Substitutions in a minibinder against a Streptomyces SRPBCC family protein

The target was an SRPBCC family protein from Streptomyces: MKPVTDIDRSAPVIVRADIEIDAPLEEVWELHSQVSAWPDWFPDIRIAEIDGPFAPGAHITWGAHGYEELFPARIGLIEHQHRTAWDGSNAGIYGIHAFSFTRRGNKIHVETAESWDTNPGPHAVSTLQTFLQNWLSNLKDTAEGICSRKVCRRQPRT

The starting minibinder, which served as the first reference, was: SRRRGPLSPEEVEEWVAFLKEKVEKEVKDPKKREKLLKKIEKAAGEMSYVGALMLLIEIERNA

Predicted complex (target, then binder):
Amino acid sequence: MKPVTDIDRSAPVIVRADIEIDAPLEEVWELHSQVSAWPDWFPDIRIAEIDGPFAPGAHITWGAHGYEELFPARIGLIEHQHRTAWDGSNAGIYGIHAFSFTRRGNKIHVETAESWDTNPGPHAVSTLQTFLQNWLSNLKDTAEGICSRKVCRRQPRT
Amino acid sequence: SRRRGPLSPEEVEEWVAFLKEKVEKEVKDPKKREKLLKKIEKAAGEMSYVGALMLLIEIERNA
Repeated sequence: MKPVTDIDRSAPVIVRADIEIDAPLEEVWELHSQVSAWPDWFPDIRIAEIDGPFAPGAHITWGAHGYEELFPARIGLIEHQHRTAWDGSNAGIYGIHAFSFTRRGNKIHVETAESWDTNPGPHAVSTLQTFLQNWLSNLKDTAEGICSRKVCRRQPRT
Repeated sequence: SRRRGPLSPEEVEEWVAFLKEKVEKEVKDPKKREKLLKKIEKAAGEMSYVGALMLLIEIERNA
């Protein structure tokens, strides 16, 4: 199966979200790319692991609070500090999750999208919308929190 | 805005009630219904948006 580089634009379900983040791209990317640290800033995630470097062909395994099964995700695309895409199946649905990171003036515009090959119903689709919005909000709040501490500097501990 | 999970205790109560009602209304097979209700009860201790999403998917696929 070919590595994915973007969502399936012909899929019956496509959900998108975006946000502006007032933080350096390097900080935003660090939070995004350090898979094993995702539980530290995204409370929905109880565990996340990756079986190699953050690069095409690596496998992410992650799990959420309130659900016993783990989610497999295979990285198909990494363009450093610009785009990521990964795919996986769970509960009989094949999904592709993609992100893009673009400089907009002094801020970073982050877009995410997910496509599903099956429509399980409107409540599930609207909940996916909320989940993507929450992913971006947690990324934003965390990155801006780190950036604010650096800008508003207290005396660093040695 | 809703930026973080797990859900607050109030949000969990709302989601659990919603999911149980959906199971009772939409899942006719008694064995499937019992199984889904057990999963919802397990999730009630510490529910997330992703956990709720996966339970919704399972309910709708078994309706």

Every structure and binding effect described here was computed, not measured.

Step 1, R2P + M54E, was predicted to bind worse than the start. Binder M54, in helix 3, had rested against target Y67, F71 and N90, while loop residue R2 only grazed target N134. The variant could not be placed reliably on the target. A carboxylate beside aromatic rings was a plausible cost, although the proline's effect could not be separated out.

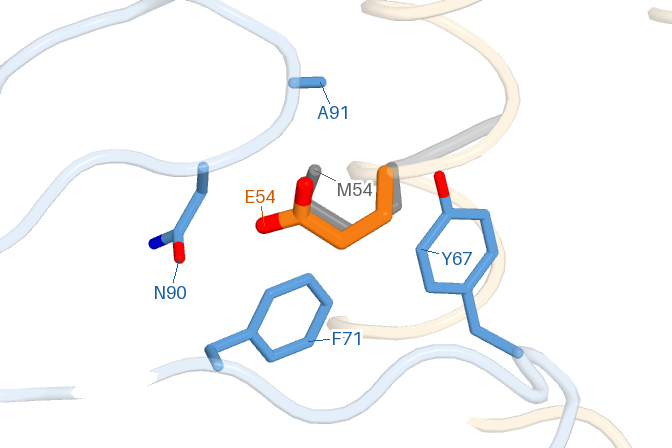
M54E near target Y67, F71 and N90, with the old side chain gray, the new one orange and target residues blue. Here and below, any dashes link polar atoms that lie close in one sampled model; some don't hold up in repeat predictions, and the text doesn't count them.

Step 2, K42M + A43L in helix 2, left predicted binding about the same. Methionine gave up the lysine's salt bridge to target E68, and leucine lay against target G66 as alanine had. The salt bridge therefore seemed dispensable, and the start remained the reference.

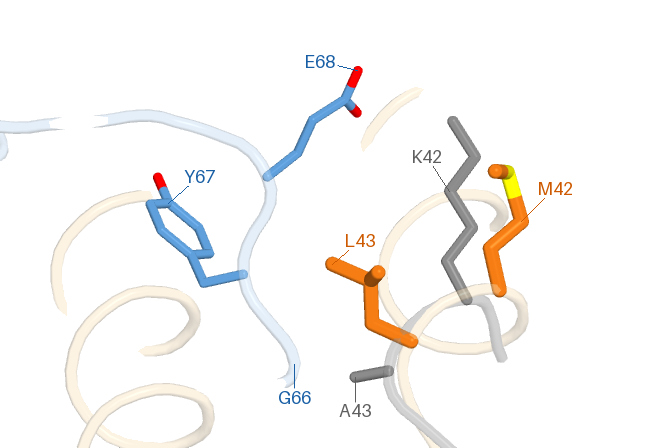
K42M + A43L beside target G66, Y67 and E68.

In step 3, G51A was predicted to bind far better and became the reference. The glycine, in helix 3, had only skimmed target residues A64 to Y67, whereas alanine set its methyl group against G66. Binder R61 also gained contact with target A91. The methyl probably filled a gap, and alanine's greater preference for helices may have steadied this part of the binder.

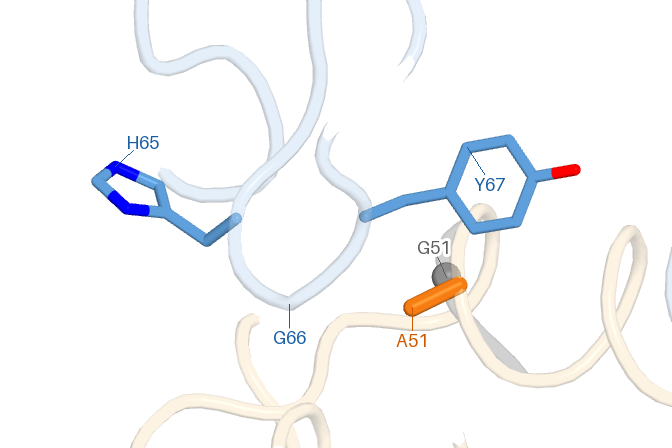
G51A facing target H65, G66 and Y67.

Step 4, K22Y + A51L, was computed to be favorable. Leucine reached past target G66 to the ring of Y67, and tyrosine in helix 1 settled against target H123, which lysine had hardly reached. Helix 2 lost its contact with target G66 and its salt bridges to E68 and E69. The added packing apparently outweighed those losses, though neither substitution could be credited alone. Both entered the reference.

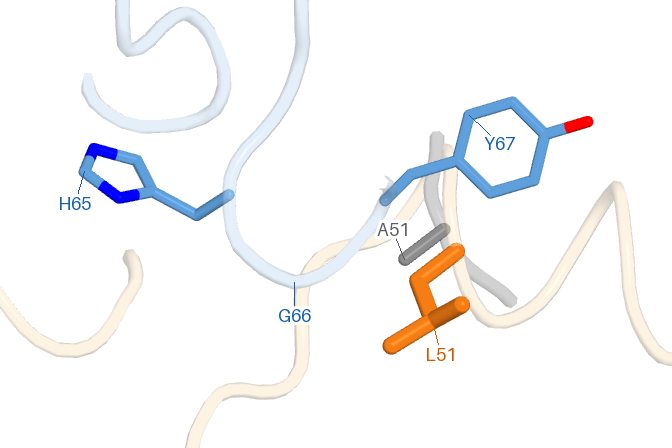
A51L alongside target H65, G66 and Y67.

Step 5 introduced F18H + L53I, with little change in predicted binding, and neither was kept. Histidine in helix 1 lost most of the phenylalanine's contact with target H123. In helix 3, isoleucine still met target W116 and T127 but exchanged A124 for L128, suggesting that this site could accept another hydrophobic side chain of the same size.

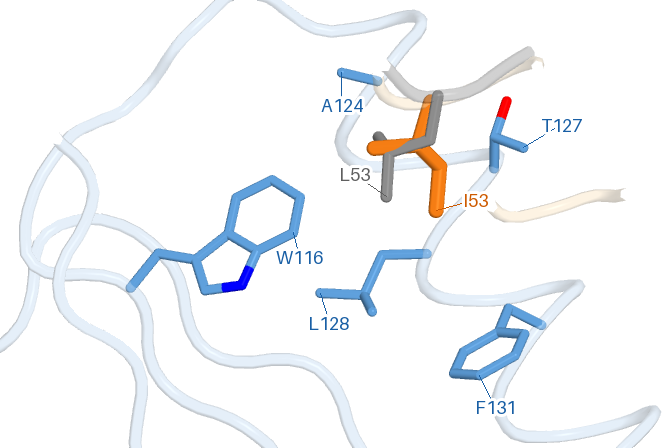
L53I among target W116, A124, T127 and L128.

With S48V + L53A in step 6, predicted binding was far weaker. Serine, in the loop before helix 3, had hydrogen-bonded to the backbone of target H65, which a valine side chain cannot do. Alanine kept contact with target T127 but fell short of W116 and A124. Binder E46 also lost its hydrogen bond to target H65. The missing polar contacts, the vacated hydrophobic space or both could have been responsible.

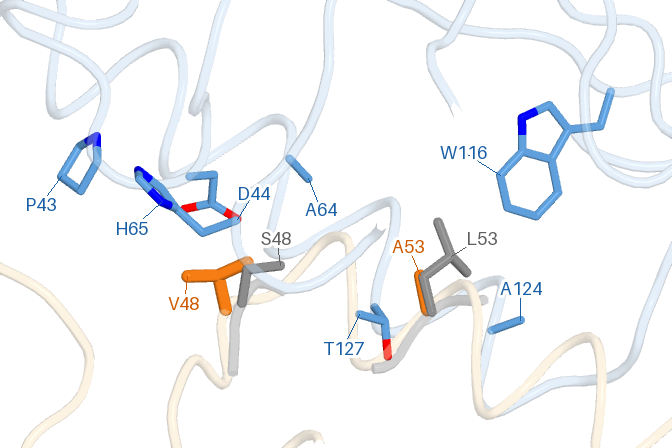
S48V + L53A with target D44, H65, W116, A124 and T127.

Step 7, A17K + M54Q, was computed to be roughly neutral and was not carried forward. Binder position 17, in helix 1, had no lasting target contact with either side chain. Glutamine kept methionine's packing against target Y67 and F71 and added hydrogen bonds to Y67 and N90. Position 54 thus seemed to accept a neutral polar group, so if glutamate caused the setback in step 1, its charge was the likelier reason.

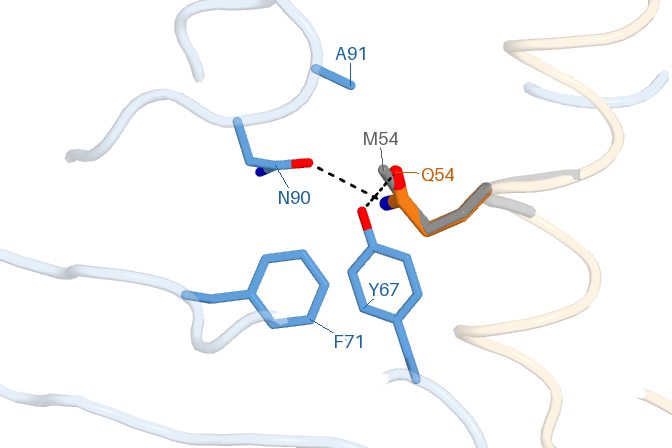
M54Q next to target Y67, F71 and N90.

Step 8, L51K + L53R, was predicted to bind far worse, and no dependable bound arrangement emerged. In the reference, binder L51 lay against target G66 and Y67, and L53 against target W116, A124 and T127. Charged groups at these sites would probably have had to shed water with no opposite charge to compensate, though the pair did not reveal which mattered more.

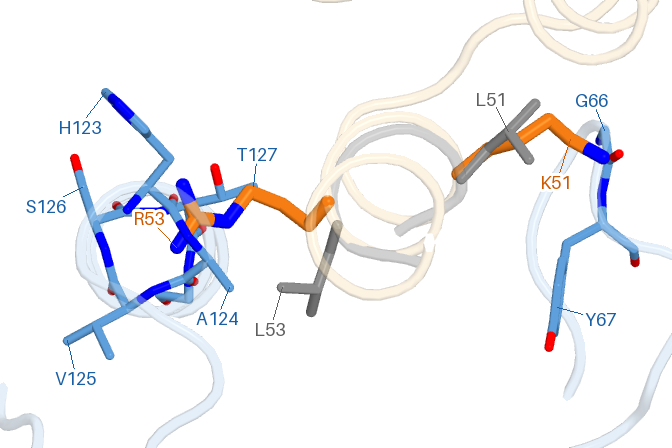
L51K + L53R laid onto the reference's pose, near target G66, Y67, A124 and T127.

In step 9, F18Y alone was computed to be unfavorable. The ring still lay against target H123, and the tyrosine added a hydrogen bond to it, so the contacts did not explain the result. An extra hydrogen bond in a model is no guarantee of stronger predicted binding.

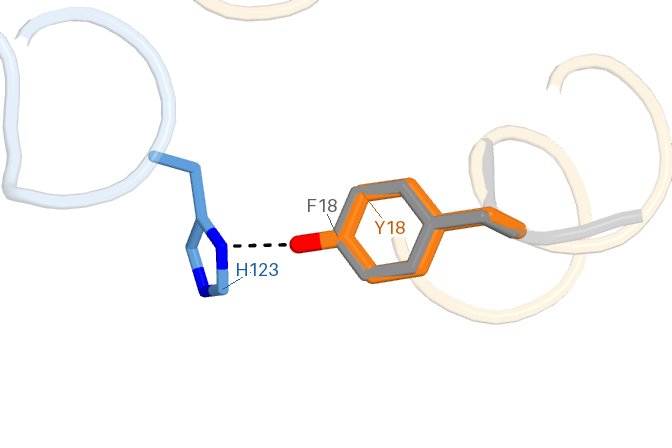
F18Y beside target H123.

Step 10, W15I, was predicted to bind about as well as the reference, which stayed in place. Tryptophan had reached from helix 1 to target T127, whereas the smaller isoleucine made no persistent contact. Despite its size, the tryptophan apparently contributed little at the interface.

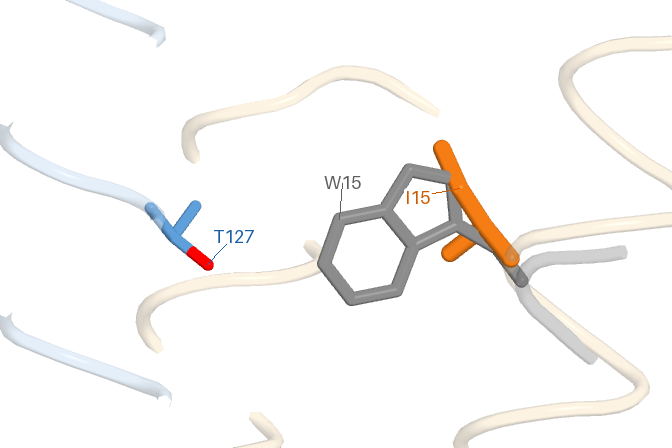
W15I near target T127.

For F18I + E46R in step 11, predicted binding was much weaker. Isoleucine no longer reached target H123. In the loop before helix 3, arginine still touched target G66 but lost the glutamate's hydrogen bond and packing with H65. Binder L51 also came away from target Y67, and binder E60 from target P120. A carboxylate probably suited H65 better than a positive side chain did, but losing the ring at binder position 18 may also have counted.

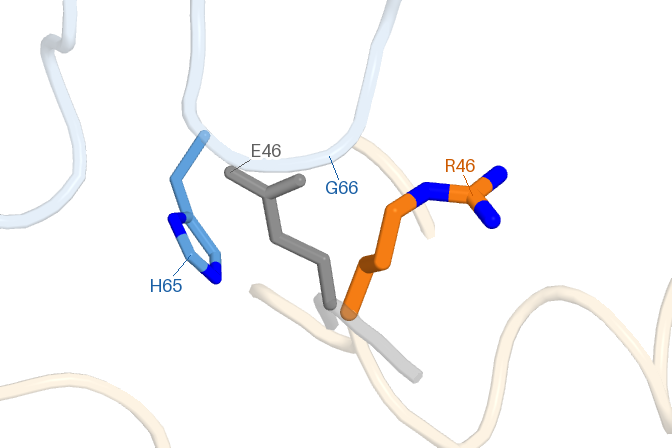
E46R next to target H65 and G66.

Step 12, P6D, made no appreciable difference to predicted binding and was not retained. Aspartate in the binder's N-terminal loop sat against target P43, which proline had only brushed in the reference. Closer contact there seemed to be worth little.

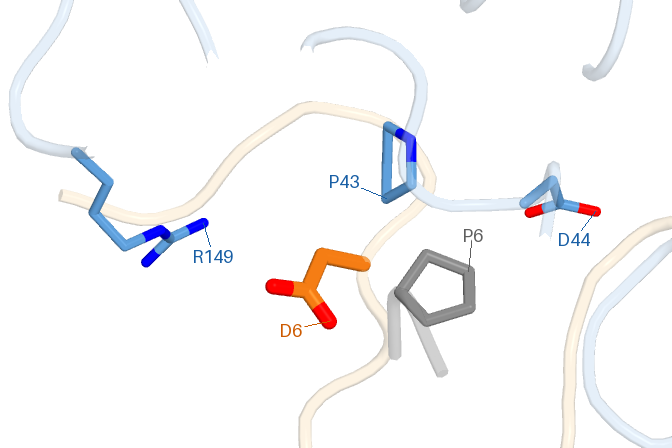
P6D with target P43, D44 and R149.

Step 13, E46R + I57R, was computed to be strongly unfavorable, and the variant's position on the target was uncertain. Binder I57, in helix 3, had nestled against target I93 and P120, a nonpolar surface likely to suit arginine poorly. E46R again removed the glutamate that bonded to target H65. Its presence here and in step 11 made it suspect, although neither step isolated it.

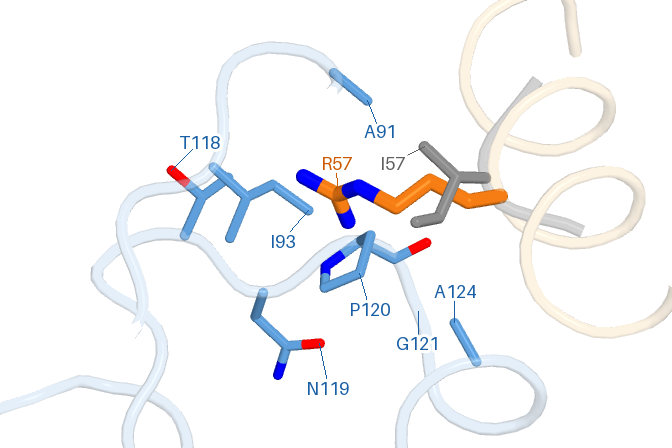
I57R laid onto the reference's pose, near target I93, T118 and P120.

In step 14, R3Q + L53K was predicted to bind much worse. Binder position 3, in the N-terminal loop, made no lasting contact before or after. Lysine still lay against target W116, A124 and T127, but the binder shifted on the target. This pointed to position 53 as the likelier cause: lysine could reach the same neighbors as leucine, yet it brought a charge into largely nonpolar surroundings.

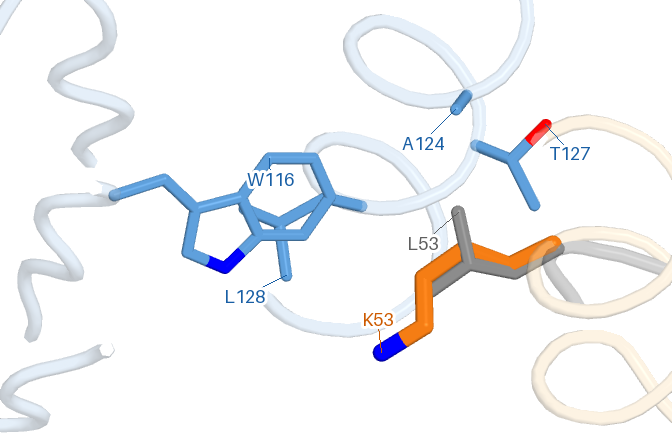
L53K among target W116, A124, T127 and L128.

Step 15, Y49I + R61M, gave stronger predicted binding, and the variant became the reference. At the beginning of helix 3, isoleucine preserved the backbone hydrogen bond to target D44 and the contact with T130, and also reached F131. At the other end, methionine traded arginine's hydrogen bond to the backbone of target A91 for packing against P120. Binder L56 and E60 gained contacts with target T127 and H123, respectively. A closer hydrophobic fit along the helix was a reasonable explanation, with each substitution's share unknown.

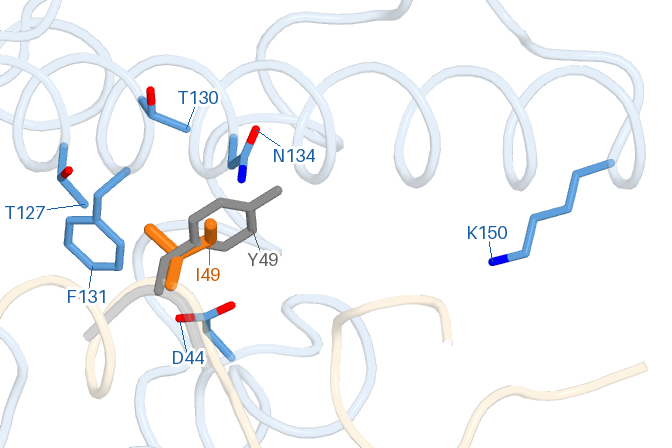
Y49I beside target D44, T130 and F131.

With V50K + M54Q in step 16, predicted binding was essentially unchanged, and the reference stood. In helix 3, lysine retained valine's backbone hydrogen bond to target D44 and its packing against D44, W62, A64, F71 and F131. Glutamine again bonded to target N90, while binder S48 lost its hold on target H65. The nearby acid D44 may have made a positive charge tolerable among these aromatic rings, although no salt bridge was seen.

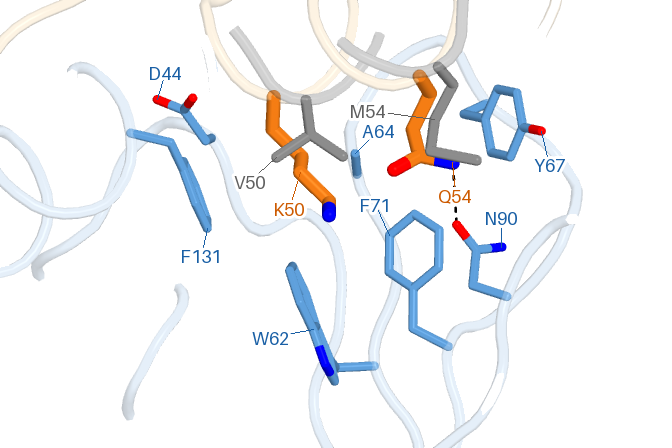
V50K + M54Q amid target D44, W62, Y67, F71, N90 and F131.

Step 17, S48N + I49V, was computed to be about neutral and was not adopted. Asparagine, unlike the valine at position 48 in step 6, maintained the hydrogen bond to the backbone of target H65. Binder V49 still touched target T130 and F131, though its backbone bond to D44 was gone. Each replacement seemed to preserve enough of the original chemistry.

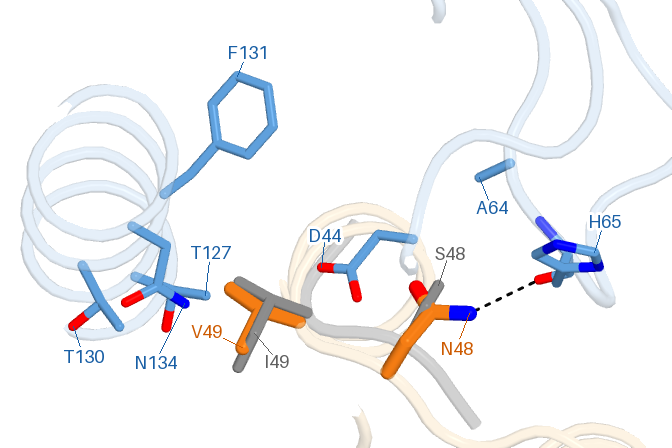
S48N + I49V near target D44, H65, T130 and F131.

Step 18, V50I + L51M, was predicted to bind much like the reference and did not replace it. Isoleucine kept the backbone bond to target D44 and the packing against W62, A64, F71 and F131, while methionine covered target G66 and Y67 as leucine had. Both sites appeared to allow some variation in hydrophobic shape.

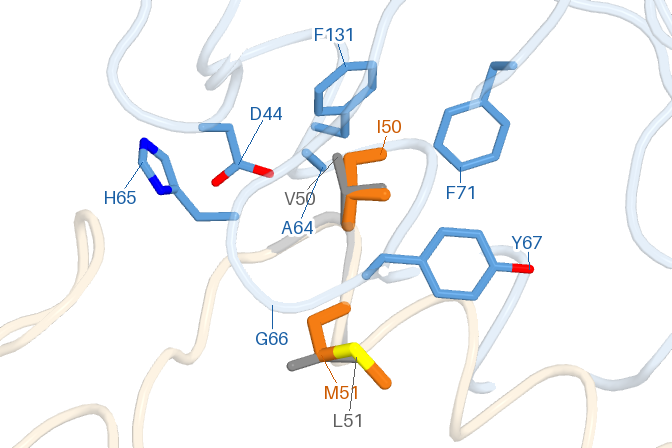
V50I + L51M with target A64, G66, Y67, F71 and F131.

In step 19, E46S + E60I made predicted binding far weaker. Serine touched target H65 but lacked the glutamate's hydrogen bond. Near the end of helix 3, binder E60 had hydrogen-bonded to the backbone of target H123 and A124, at the start of a helix, where free amide groups welcome a carboxylate. Isoleucine kept only the contact with target P120. Binder Y22 and S48 also lost touch with target H123 and H65, respectively. Either glutamate, or both, may have been an important anchor.

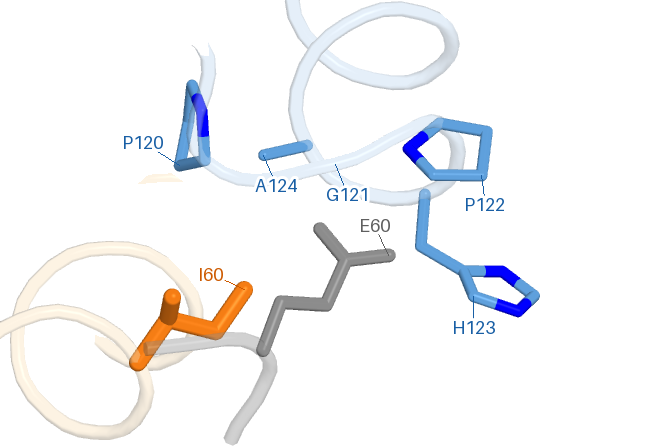
E60I beside target P120, G121, H123 and A124.

The best design overall was the reference from step 15. It differed from the start by K22Y + Y49I + G51L + R61M and was predicted to bind far better, with a confidently modelled interface.

Its sequence was: SRRRGPLSPEEVEEWVAFLKEYVEKEVKDPKKREKLLKKIEKAAGEMSIVLALMLLIEIEMNA

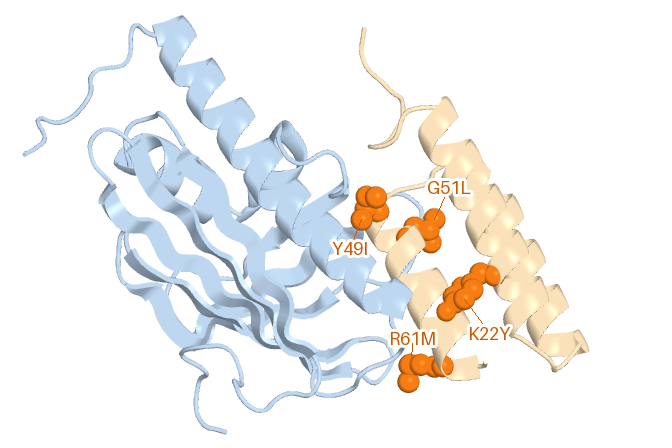
The final complex, with the target pale blue, the binder pale orange and side chains that differ from the start as orange spheres.

Taken together, the predictions favored a binder that presents a mostly hydrophobic face of helix 3. The clearest lesson was to give position 51 a side chain against target G66: alanine alone brought a large predicted gain, and leucine or methionine also reached Y67. Position 53 favored leucine or isoleucine against target W116 and T127, and position 50 took valine or isoleucine among target W62, F71 and F131, with lysine tolerated in one pair. Position 54 accepted methionine or glutamine beside target Y67 and F71. The best design also placed I49 against target T130 and F131, I57 and M61 against target P120, and the helix 1 rings F18 and Y22 against target H123.

Around that face, the predictions favored keeping specific polar anchors, although the evidence came from paired substitutions: glutamate at binder position 46 for target H65, serine or asparagine at 48 for the H65 backbone, and glutamate at 60 for the backbone of target H123 and A124. They disfavored tyrosine at 18, and variants that replaced those glutamates, combined valine at 48 with alanine at 53, or put a positive charge at 51, 53 or 57 or a negative one at 54. The changes tried at binder positions 6, 15, 42 and 43 made little predicted difference.